# Reading an Antibody Interface on a P-II Family Nitrogen Regulator

The target is a P-II family nitrogen regulator from Kiloniella laminariae, with the sequence: MSDKKQPKLVVIITESVIETTLLTDLEVLGVKGFTISDVRGRGHRGTRAGEWGIDGNIRIEIVCGESLSDQILAFLEQKYYDNYAMITYCSDVSVIRPEKFLG

The starting binder is an antibody Fv with a heavy chain (HC) and a light chain (LC), each numbered sequentially: VH: QVQLQQSGAELARPGASVKLSCKASGYDFTSRGTQWLKQRPGQGLEWIGAIYLIIDFIKFTQKFKDKATLTADKSSTTAYMQLSSLASEDSAVYYCARQAPGDEGADYWGQGTTLTVSS VL: QAVVTQESALTTSPGETVTLTCRSSTGAITEGHIVNWVQEKPDHLFTGLIGGISKRVPGVPARFSGSLIGDKAALIITGAQTEDEAIYFCALEIGFIWVFGGGTKLTVL

This is the structural model for those sequences.
């Protein structure tokens, strides 16, 4: 129906120290493809301001269906948001060959 | 006060099924995962699996994927584990435990349920 | 398949500091990992002590602390007491699966 037909872009910006753990979890949830880039930035204002250049940050981009995007957001809030600097957002996107991303 | 109250001891025959229960109180049951573990006499703990209602997700260790089924009833705040095709190696004490905040492992544990599978 | 390794037994005396360690076969335990320390006392009495690597569960005495030491996770008991005689398990989370070590029997004499 509508949720299976609307591709979502999930963007996660977080600390590079959790990259391996986070990617493993995302694959277990059913994420099949992603893009990662190294980025500079600051998460929660008081937590990581002095460590941006030392710890580094990553940006993870995931194109998926709405059900999986909702699962990812709930999972990140449950496991990561309290313990790590993290910003996550989701938007509607149009993609070429959307069936590859919606399952 | 957080409490996990498990069902009483079970005696079962080989090939049968049993359903163990874990009644939660003192917290928002749906906001936390519930883990299940197995301990045989003189042996360490084996993690069986967990149910995470808010994520809509259930995970098992591979060994238990075809042995255990996890469910929950939100209205009674009770988690259940069904074990199927029972064999002697399923004789053990089974625990439920609450997932700590931030998915940081088990913080509160049930008292355990002893299952005996006899021929 | 990950294997988590702990000392099988340790002996200490009241008032001493004792360190229990937890090693993963998959590599170093880092601050990106989640480690849980659990205490088992007689009568199958299990309680969580440490979540994450160092976060003490509410109500757990301050003498219990968690940290990383080199490539291992550690449970440190500063000023051990006789009631601390127990079996201590560590567990490491990988892909939603918790892998438990064999447990360390701590004797306090």

Structures and binding effects alike are computed from models here, and no experiment has yet tested them.

## CDR-H3 and its surroundings

Does HC Pro101 to Lys, a mutation in CDR-H3, confer improved recognition of the target?

Yes, predicted recognition improves, and Lys101 is carried forward in the current lead. Pro101 makes no steady contact with the target. Lys101 forms a salt bridge with the target's Asp82. The likely reason is charge: a positive side chain suits this acidic spot, where proline has nothing to offer it.

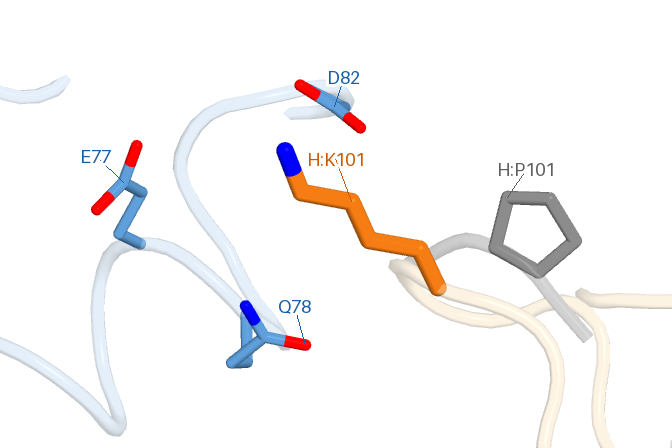
Close-up of HC Pro101 to Lys, with the old side chain gray, the new one orange and the target's Glu77, Gln78 and Asp82 blue. Here and below, any dashes link polar atoms that lie close in one sampled model; the discussion ignores those that don't recur across predictions.

Pick the right word for the predicted binding of a variant with three mutations, HC Ser31 to Asp in CDR-H1, HC Gly102 to Arg in CDR-H3 and LC Gly32 to Pro in CDR-L1: stronger or weaker?

Weaker, and by a large margin, so the current lead stays as it was. In the lead, Ser31 only grazes the target's Gln78, while Gly102 shares a backbone-to-backbone hydrogen bond with that same residue. The backbone of LC Gly32 bonds to the target's Thr21. The model finds no reliable placement for the variant, so its new contacts can't be read. Swapping two glycines for a bulky and a rigid residue may disturb those backbone contacts, but the three mutations can't be told apart.

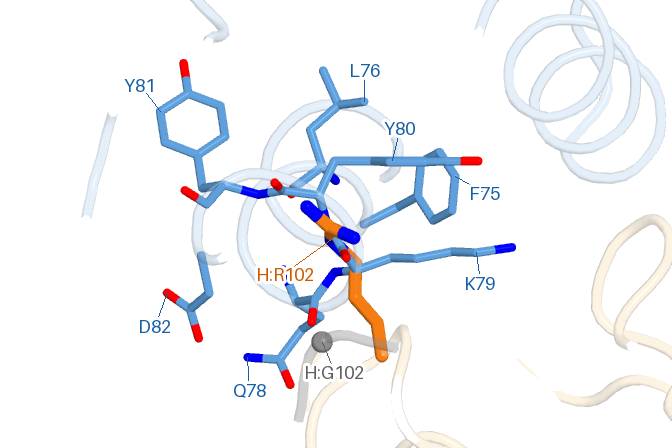
Close-up of HC Gly102 to Arg, the variant laid onto the earlier design's pose, with the target's Phe75, Leu76, Gln78, Lys79, Tyr80, Tyr81 and Asp82.

## The hydrophobic contacts of CDR-H2 and CDR-L3

How would HC Ile54 to Val and HC Phe57 to Val, both in CDR-H2, together with LC Phe96 to Thr in CDR-L3, change the binder's engagement with the target?

They are predicted to weaken engagement severely, and none is kept. In the current lead, Ile54 packs against the target's Gln78 and Phe57 against Val28 and Leu29. LC Phe96 covers Asp25, Val28, Leu29 and Phe75. All three replacements are smaller, and the variant has no dependable modeled pose. Lost hydrophobic bulk is a plausible cause, though the variant doesn't show which position matters most.

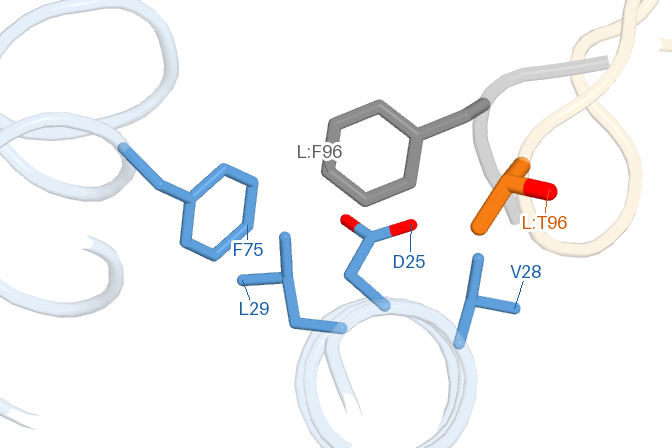
Close-up of LC Phe96 to Thr, the variant laid onto the earlier design's pose, with the target's Asp25, Val28, Leu29 and Phe75.

Does combining LC Glu31 to Gly in CDR-L1 with LC Phe96 to Tyr in CDR-L3 confer improved recognition of the target?

No, predicted recognition worsens greatly, and the current lead is unchanged. The backbone of Glu31 hydrogen-bonds to the target's Tyr84, and Phe96 packs on Asp25, Val28, Leu29 and Phe75. Once again the model offers no trustworthy pose. Tyrosine keeps the aromatic ring but adds a polar hydroxyl, which may sit poorly among these largely hydrophobic neighbors. Because Glu31 changes too, that remains a suspicion.

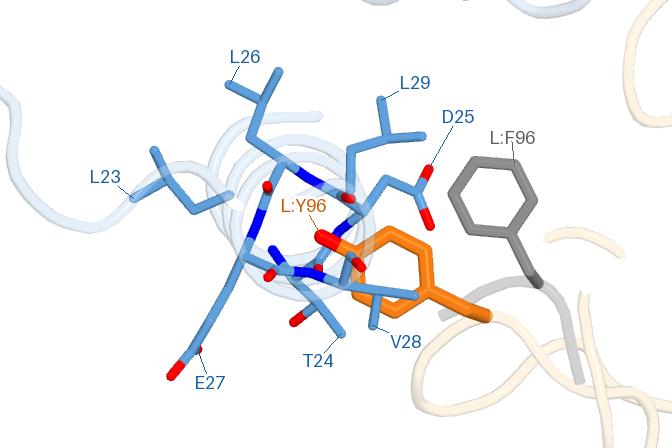
Close-up of LC Phe96 to Tyr, the variant laid onto the earlier design's pose, with the target's Leu23, Thr24, Asp25, Leu26, Glu27, Val28 and Leu29.

Pick the right word for the predicted binding of the variant with HC Ile55 to Val and HC Phe57 to Ala in CDR-H2, plus LC Ile34 to Asn in CDR-L1: stronger or weaker?

Weaker, so the current lead stands. Ile55 packs on the target's Ala74, Phe75 and Gln78; Val55 keeps only Phe75, along with its backbone hydrogen bond to Gln71. Phe57 loses its grip on Val28 and Leu29 entirely when it becomes alanine. LC Ile34 gives up its packing on Lys79, and Asn34 hydrogen-bonds to Arg48 instead. HC Asp103 gains a hydrogen bond to Gln78, while HC Asp56 loses its backbone bond to Gln71. On balance, the shrinking of the hydrophobic side chains probably costs more than the new polar contacts return.

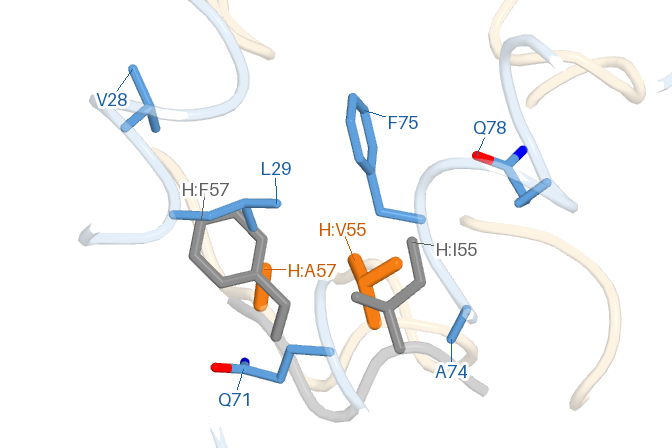
Close-up of HC Ile55 to Val and HC Phe57 to Ala, with the target's Val28, Leu29, Gln71, Ala74, Phe75 and Gln78.

## The outer positions

How would HC Ile54 to Gly in CDR-H2, with HC Gln99 to Ser and HC Ala106 to Phe in CDR-H3, change the binder's engagement with the target?

This variant is predicted to weaken engagement, and the current lead remains. Ile54 packs on the target's Gln78, whereas Gly54 has no side chain to do so, and neighboring Ile55 loses its own packing on Gln78. Positions 99 and 106 make no steady target contact before or after. The lost packing around Gln78 is the clearest clue, but effects within the binder from the other two mutations can't be excluded.

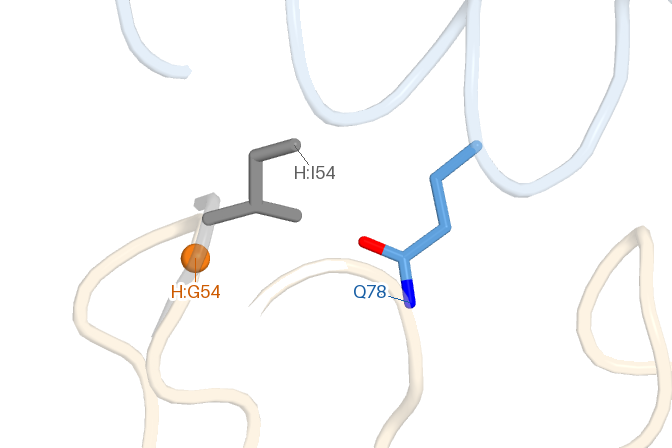
Close-up of HC Ile54 to Gly, with the target's Gln78.

Does pairing HC Ser31 to Lys in CDR-H1 with LC Val57 to Leu in CDR-L2 confer improved recognition of the target?

Yes, predicted recognition improves, and both mutations join the current lead. Their own contacts hardly explain it: residue 31 brushes the target's Gln78 either way, and residue 57 has no steady contact either way. The changes appear elsewhere. HC Asp103 now packs on and hydrogen-bonds to Tyr84, and LC Glu31 packs on Val17. Why these two mutations would bring that about isn't clear from the model.

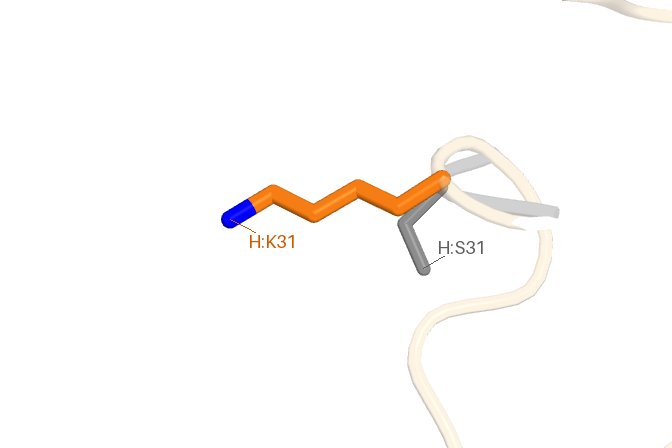
Close-up of HC Ser31 to Lys, where no target residue is close enough to be drawn.

## Phe96 and Glu93 in CDR-L3

Pick the right word for the predicted binding of the LC Phe96 to His variant: stronger or weaker?

Weaker, by a large margin, and the current lead keeps Phe96. This mutation stands alone, so the loss belongs to it. Phe96 packs on the target's Asp25, Val28, Leu29 and Phe75, and with histidine the model no longer settles on a reliable pose. Histidine is aromatic but smaller and more polar, which probably makes it a poor substitute in such hydrophobic company.

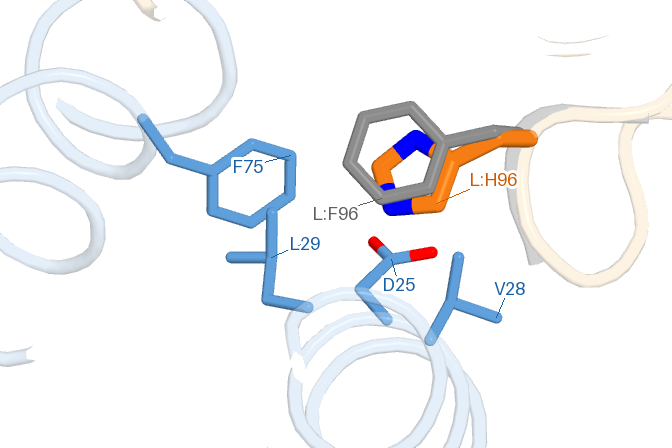
Close-up of LC Phe96 to His, with the target's Asp25, Val28, Leu29 and Phe75.

How would LC Gly32 to Lys in CDR-L1 and LC Glu93 to Arg in CDR-L3 change the binder's engagement with the target?

They are predicted to weaken it drastically, so neither is carried forward. In the current lead, the backbone of Gly32 hydrogen-bonds to the target's Thr21, and Glu93 forms a salt bridge with Lys79. No confident placement emerges for the variant. Arginine at 93 would bring positive charge toward a positive lysine, a likely source of repulsion, but the share owed to Lys32 is unknown.

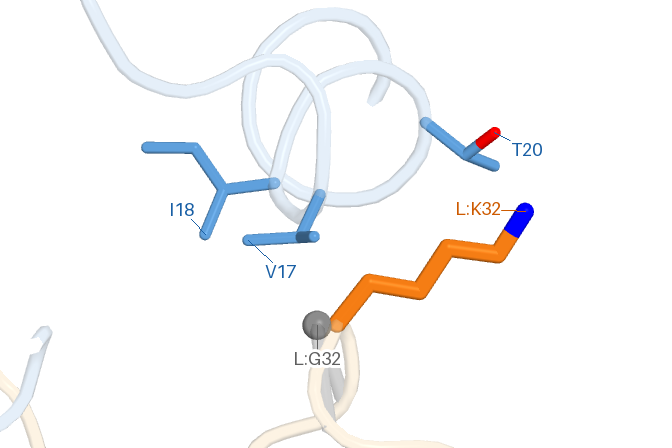
Close-up of LC Gly32 to Lys, the variant laid onto the earlier design's pose, with the target's Val17, Ile18 and Thr20.

Does LC Glu93 to Val confer improved recognition of the target?

No, predicted recognition is far worse, and Glu93 stays in the current lead. With nothing else mutated, the effect can be assigned to this position. Glu93's salt bridge with the target's Lys79 disappears, and Val93 merely grazes Ser67 and Gln71. The whole pose shifts, and HC Asp103 loses its contacts with Asn83 and Tyr84. Valine has no charge to offer Lys79, which is probably the root of the loss.

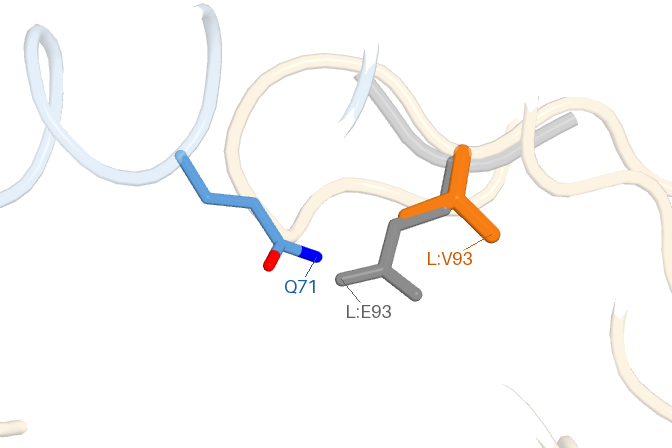
Close-up of LC Glu93 to Val, the old binder laid onto the new pose, with the target's Gln71.

## CDR-H3 beside Lys79 and Asn83

Pick the right word for the predicted binding of the variant with HC Ile54 to Leu in CDR-H2 and HC Asp103 to Met and HC Glu104 to Ile in CDR-H3: stronger or weaker?

Stronger, and all three mutations enter the current lead. Asp103 gives up a rich polar set: a salt bridge with the target's Arg48 and hydrogen bonds involving Lys79, Asn83 and Tyr84. Met103 instead packs on Phe75, Gln78 and Lys79. Glu104 trades a hydrogen bond to Asn83 for Ile104's packing on Lys79 and Asn83. Leu54 packs on Gln78 more firmly than Ile54, and the backbone of HC Gly102 gains a bond to Asn83. Greater hydrophobic contact may outweigh the lost polar links, though the three contributions can't be separated.

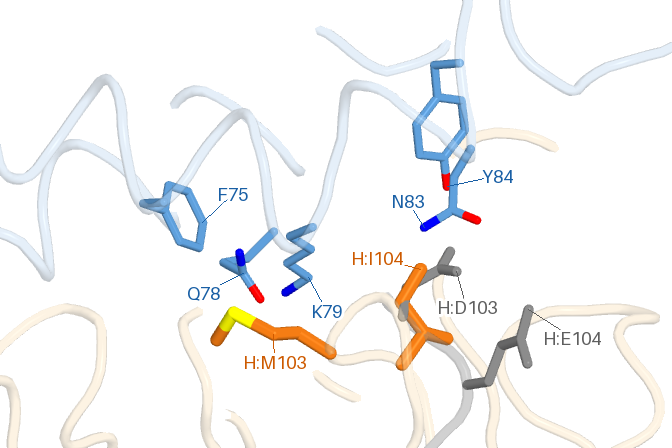
Close-up of HC Asp103 to Met and HC Glu104 to Ile, the old binder laid onto the new pose, with the target's Phe75, Gln78, Lys79, Asn83 and Tyr84.

How would HC Lys59 to Arg in CDR-H2 and LC Lys55 to Ala in CDR-L2 change the binder's engagement with the target?

They are predicted to leave engagement about the same, and the current lead is retained without them. Arg59 packs on the target's Val28 just as Lys59 does, which fits a swap between two long, positively charged side chains. Lys55 only skims Asn83, so alanine gives up little. HC Ile104 does lose its packing on Lys79, with no visible penalty overall.

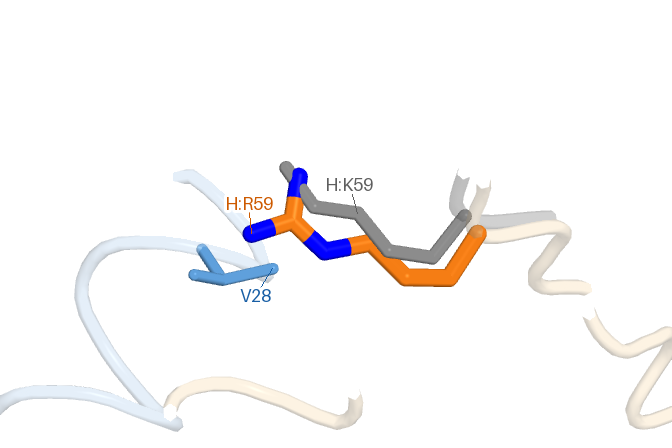
Close-up of HC Lys59 to Arg, with the target's Val28.

## CDR-H2 and the light-chain loops

Does the combination of HC Asp56 to Lys in CDR-H2 with LC Glu31 to Asp and LC Gly32 to Val in CDR-L1 confer improved recognition of the target?

Yes, predicted recognition improves, and the current lead takes on all three. The backbone of residue 56 bonds to the target's Gln71 with either side chain. LC residue 31 moves from a faint touch on Val17 to a faint touch on Tyr84. The sharpest change is at LC 32, where a backbone bond to Thr21 gives way to Val32 packing on Val17 and Ile18. HC Ile55 gains packing on Gln78, but Leu54 loses its own there, and Gly102 and Ile104 lose contacts with Asn83 and Lys79. Valine's match with two hydrophobic residues is a reasonable explanation, not an isolated one.

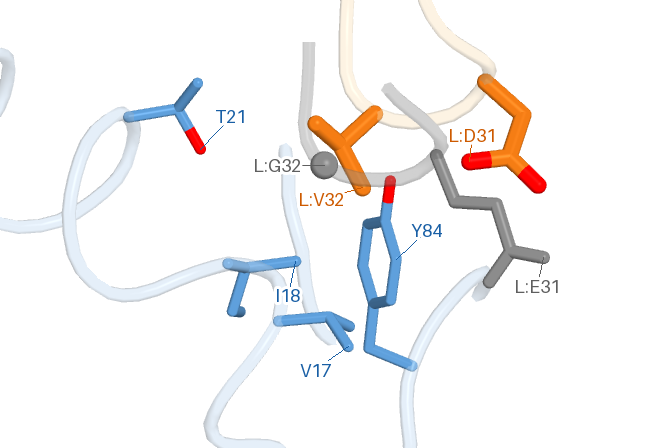
Close-up of LC Gly32 to Val and LC Glu31 to Asp, with the target's Val17, Ile18, Thr21 and Tyr84.

Pick the right word for the predicted binding of the variant with three CDR-H2 mutations, HC Leu54 to Ile, HC Ile55 to Gln and HC Phe57 to Ala: stronger or weaker?

Weaker, by a wide margin, so the current lead holds. Ile55 packs on the target's Gln71, Ala74, Phe75 and Gln78, and its backbone bonds to Gln71. In the variant the binder adopts a different pose, with Gln55 against Ser16 and Val17. Phe57 leaves Val28 and Leu29, and Ala57 just grazes Val17; Ile54 has no steady contact. Replacing hydrophobic bulk with a polar and a tiny side chain likely undermines this loop, with the blame shared among the three.

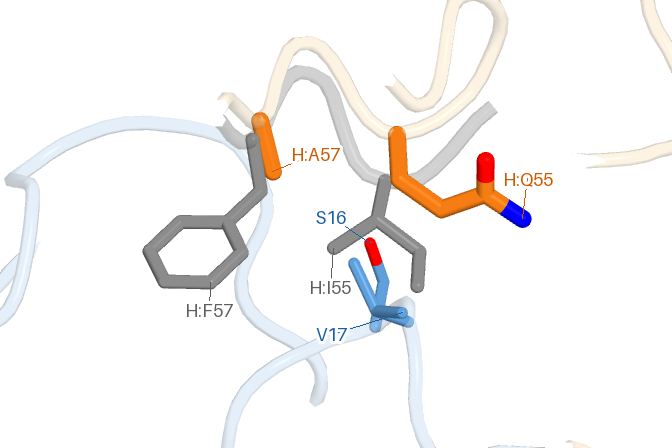
Close-up of HC Ile55 to Gln and HC Phe57 to Ala, the old binder laid onto the new pose, with the target's Ser16 and Val17.

How would LC Ile34 to Val in CDR-L1, LC Lys55 to Glu in CDR-L2 and LC Gly95 to Leu in CDR-L3 change the binder's engagement with the target?

They are predicted to weaken engagement greatly, and the current lead is kept. Some local contacts actually look fuller: Glu55 forms a salt bridge with the target's Arg48, and Leu95 packs on Thr24 and Val28, which Gly95 only skims. Val34 loses Ile34's faint touch on Lys79, HC Lys59 no longer packs on Val28, and LC Val32 lets go of Val17. These losses don't fully account for so large a drop.

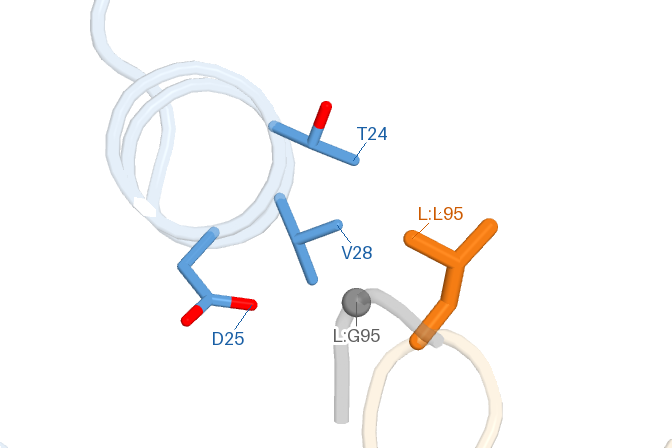
Close-up of LC Gly95 to Leu, with the target's Thr24, Asp25 and Val28.

Does joining HC Gly102 to Arg in CDR-H3 with LC Val32 to Phe in CDR-L1 and LC Gly95 to Arg in CDR-L3 confer improved recognition of the target?

No, predicted recognition is far worse, and the current lead doesn't change. Val32 packs on the target's Val17 and Ile18, while Gly102 lightly touches Gln78 and Lys79, and Gly95 lightly touches Thr24, Asp25 and Val28. The variant yields no reliable pose. All three side chains grow considerably, so crowding is a fair guess, without a single culprit.

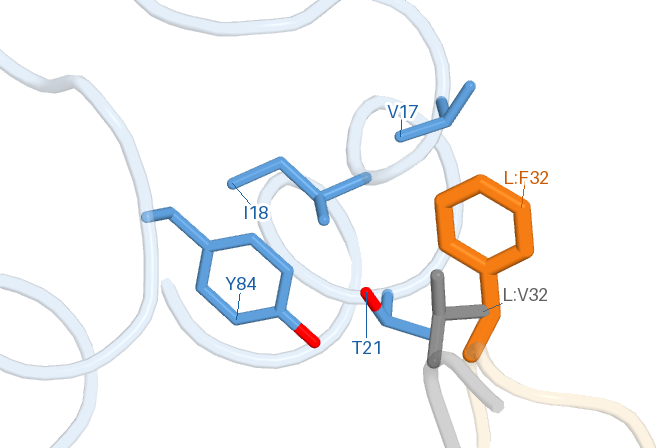
Close-up of LC Val32 to Phe, the variant laid onto the earlier design's pose, with the target's Val17, Ile18, Thr21 and Tyr84.

Pick the right word for the predicted binding of the variant with HC Met103 to Asp in CDR-H3 and LC Val32 to Gly in CDR-L1: stronger or weaker?

Weaker, and markedly so; the current lead stays. Met103 packs on the target's Phe75, Gln78 and Lys79, but Asp103 barely reaches Asn83. Gly32 recovers the backbone bond to Thr21 at the price of Val32's packing on Val17 and Ile18. HC Ile55 also loses Gln78, and HC Lys56 its backbone bond to Gln71. Two hydrophobic contacts vanish together, a likely cause that can't be divided between them.

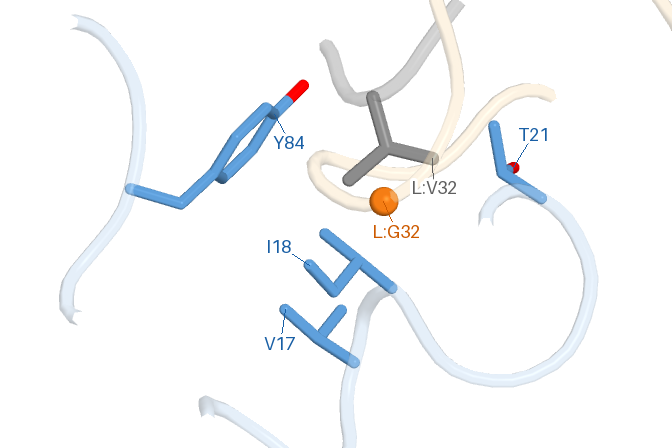
Close-up of LC Val32 to Gly, with the target's Val17, Ile18, Thr21 and Tyr84.

## The final design and what this target wants

The best design overall is the lead formed when HC Lys56, LC Asp31 and LC Val32 came in, and it is predicted to bind far better than the start: VH: QVQLQQSGAELARPGASVKLSCKASGYDFTKRGTQWLKQRPGQGLEWIGAIYLLIKFIKFTQKFKDKATLTADKSSTTAYMQLSSLASEDSAVYYCARQAKGMIGADYWGQGTTLTVSS VL: QAVVTQESALTTSPGETVTLTCRSSTGAITDVHIVNWVQEKPDHLFTGLIGGISKRLPGVPARFSGSLIGDKAALIITGAQTEDEAIYFCALEIGFIWVFGGGTKLTVL

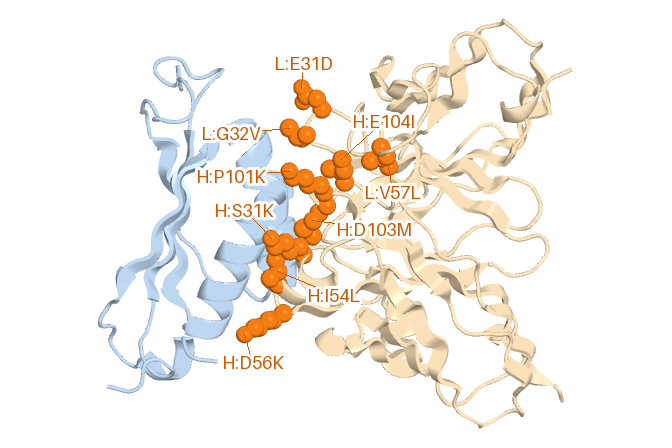
The whole final complex, with the target pale blue, the binder pale orange and the side chains that differ from the start shown as orange spheres.

The predictions favor a hydrophobic core with charges placed around it. LC Phe96 is the clearest requirement: histidine alone is heavily penalized, and the variants containing threonine or tyrosine also fail, so a nonpolar aromatic side chain is favored against Val28, Leu29 and Phe75. HC Phe57 and HC Ile55 seem to need their hydrophobic bulk too, although every variant that trims them carries other mutations.

Charge matters at two places. LC Glu93 should remain acidic to pair with the target's Lys79, even with Asp25 close by; valine alone is costly. HC Lys101 suits Asp82, the one gain here that belongs to a single mutation.

At HC 103, methionine is favored over aspartate, and at LC 32 a mid-sized nonpolar valine appears in the best design, while glycine, proline, lysine and phenylalanine all occur in variants that lose ground. Both lessons rest on combined mutations. HC 59 tolerates lysine or arginine. Bulk at HC Gly102 or LC Gly95 is best avoided, with the same caution, and a new salt bridge, such as the one to Arg48, shouldn't be expected to make up for a disturbed core.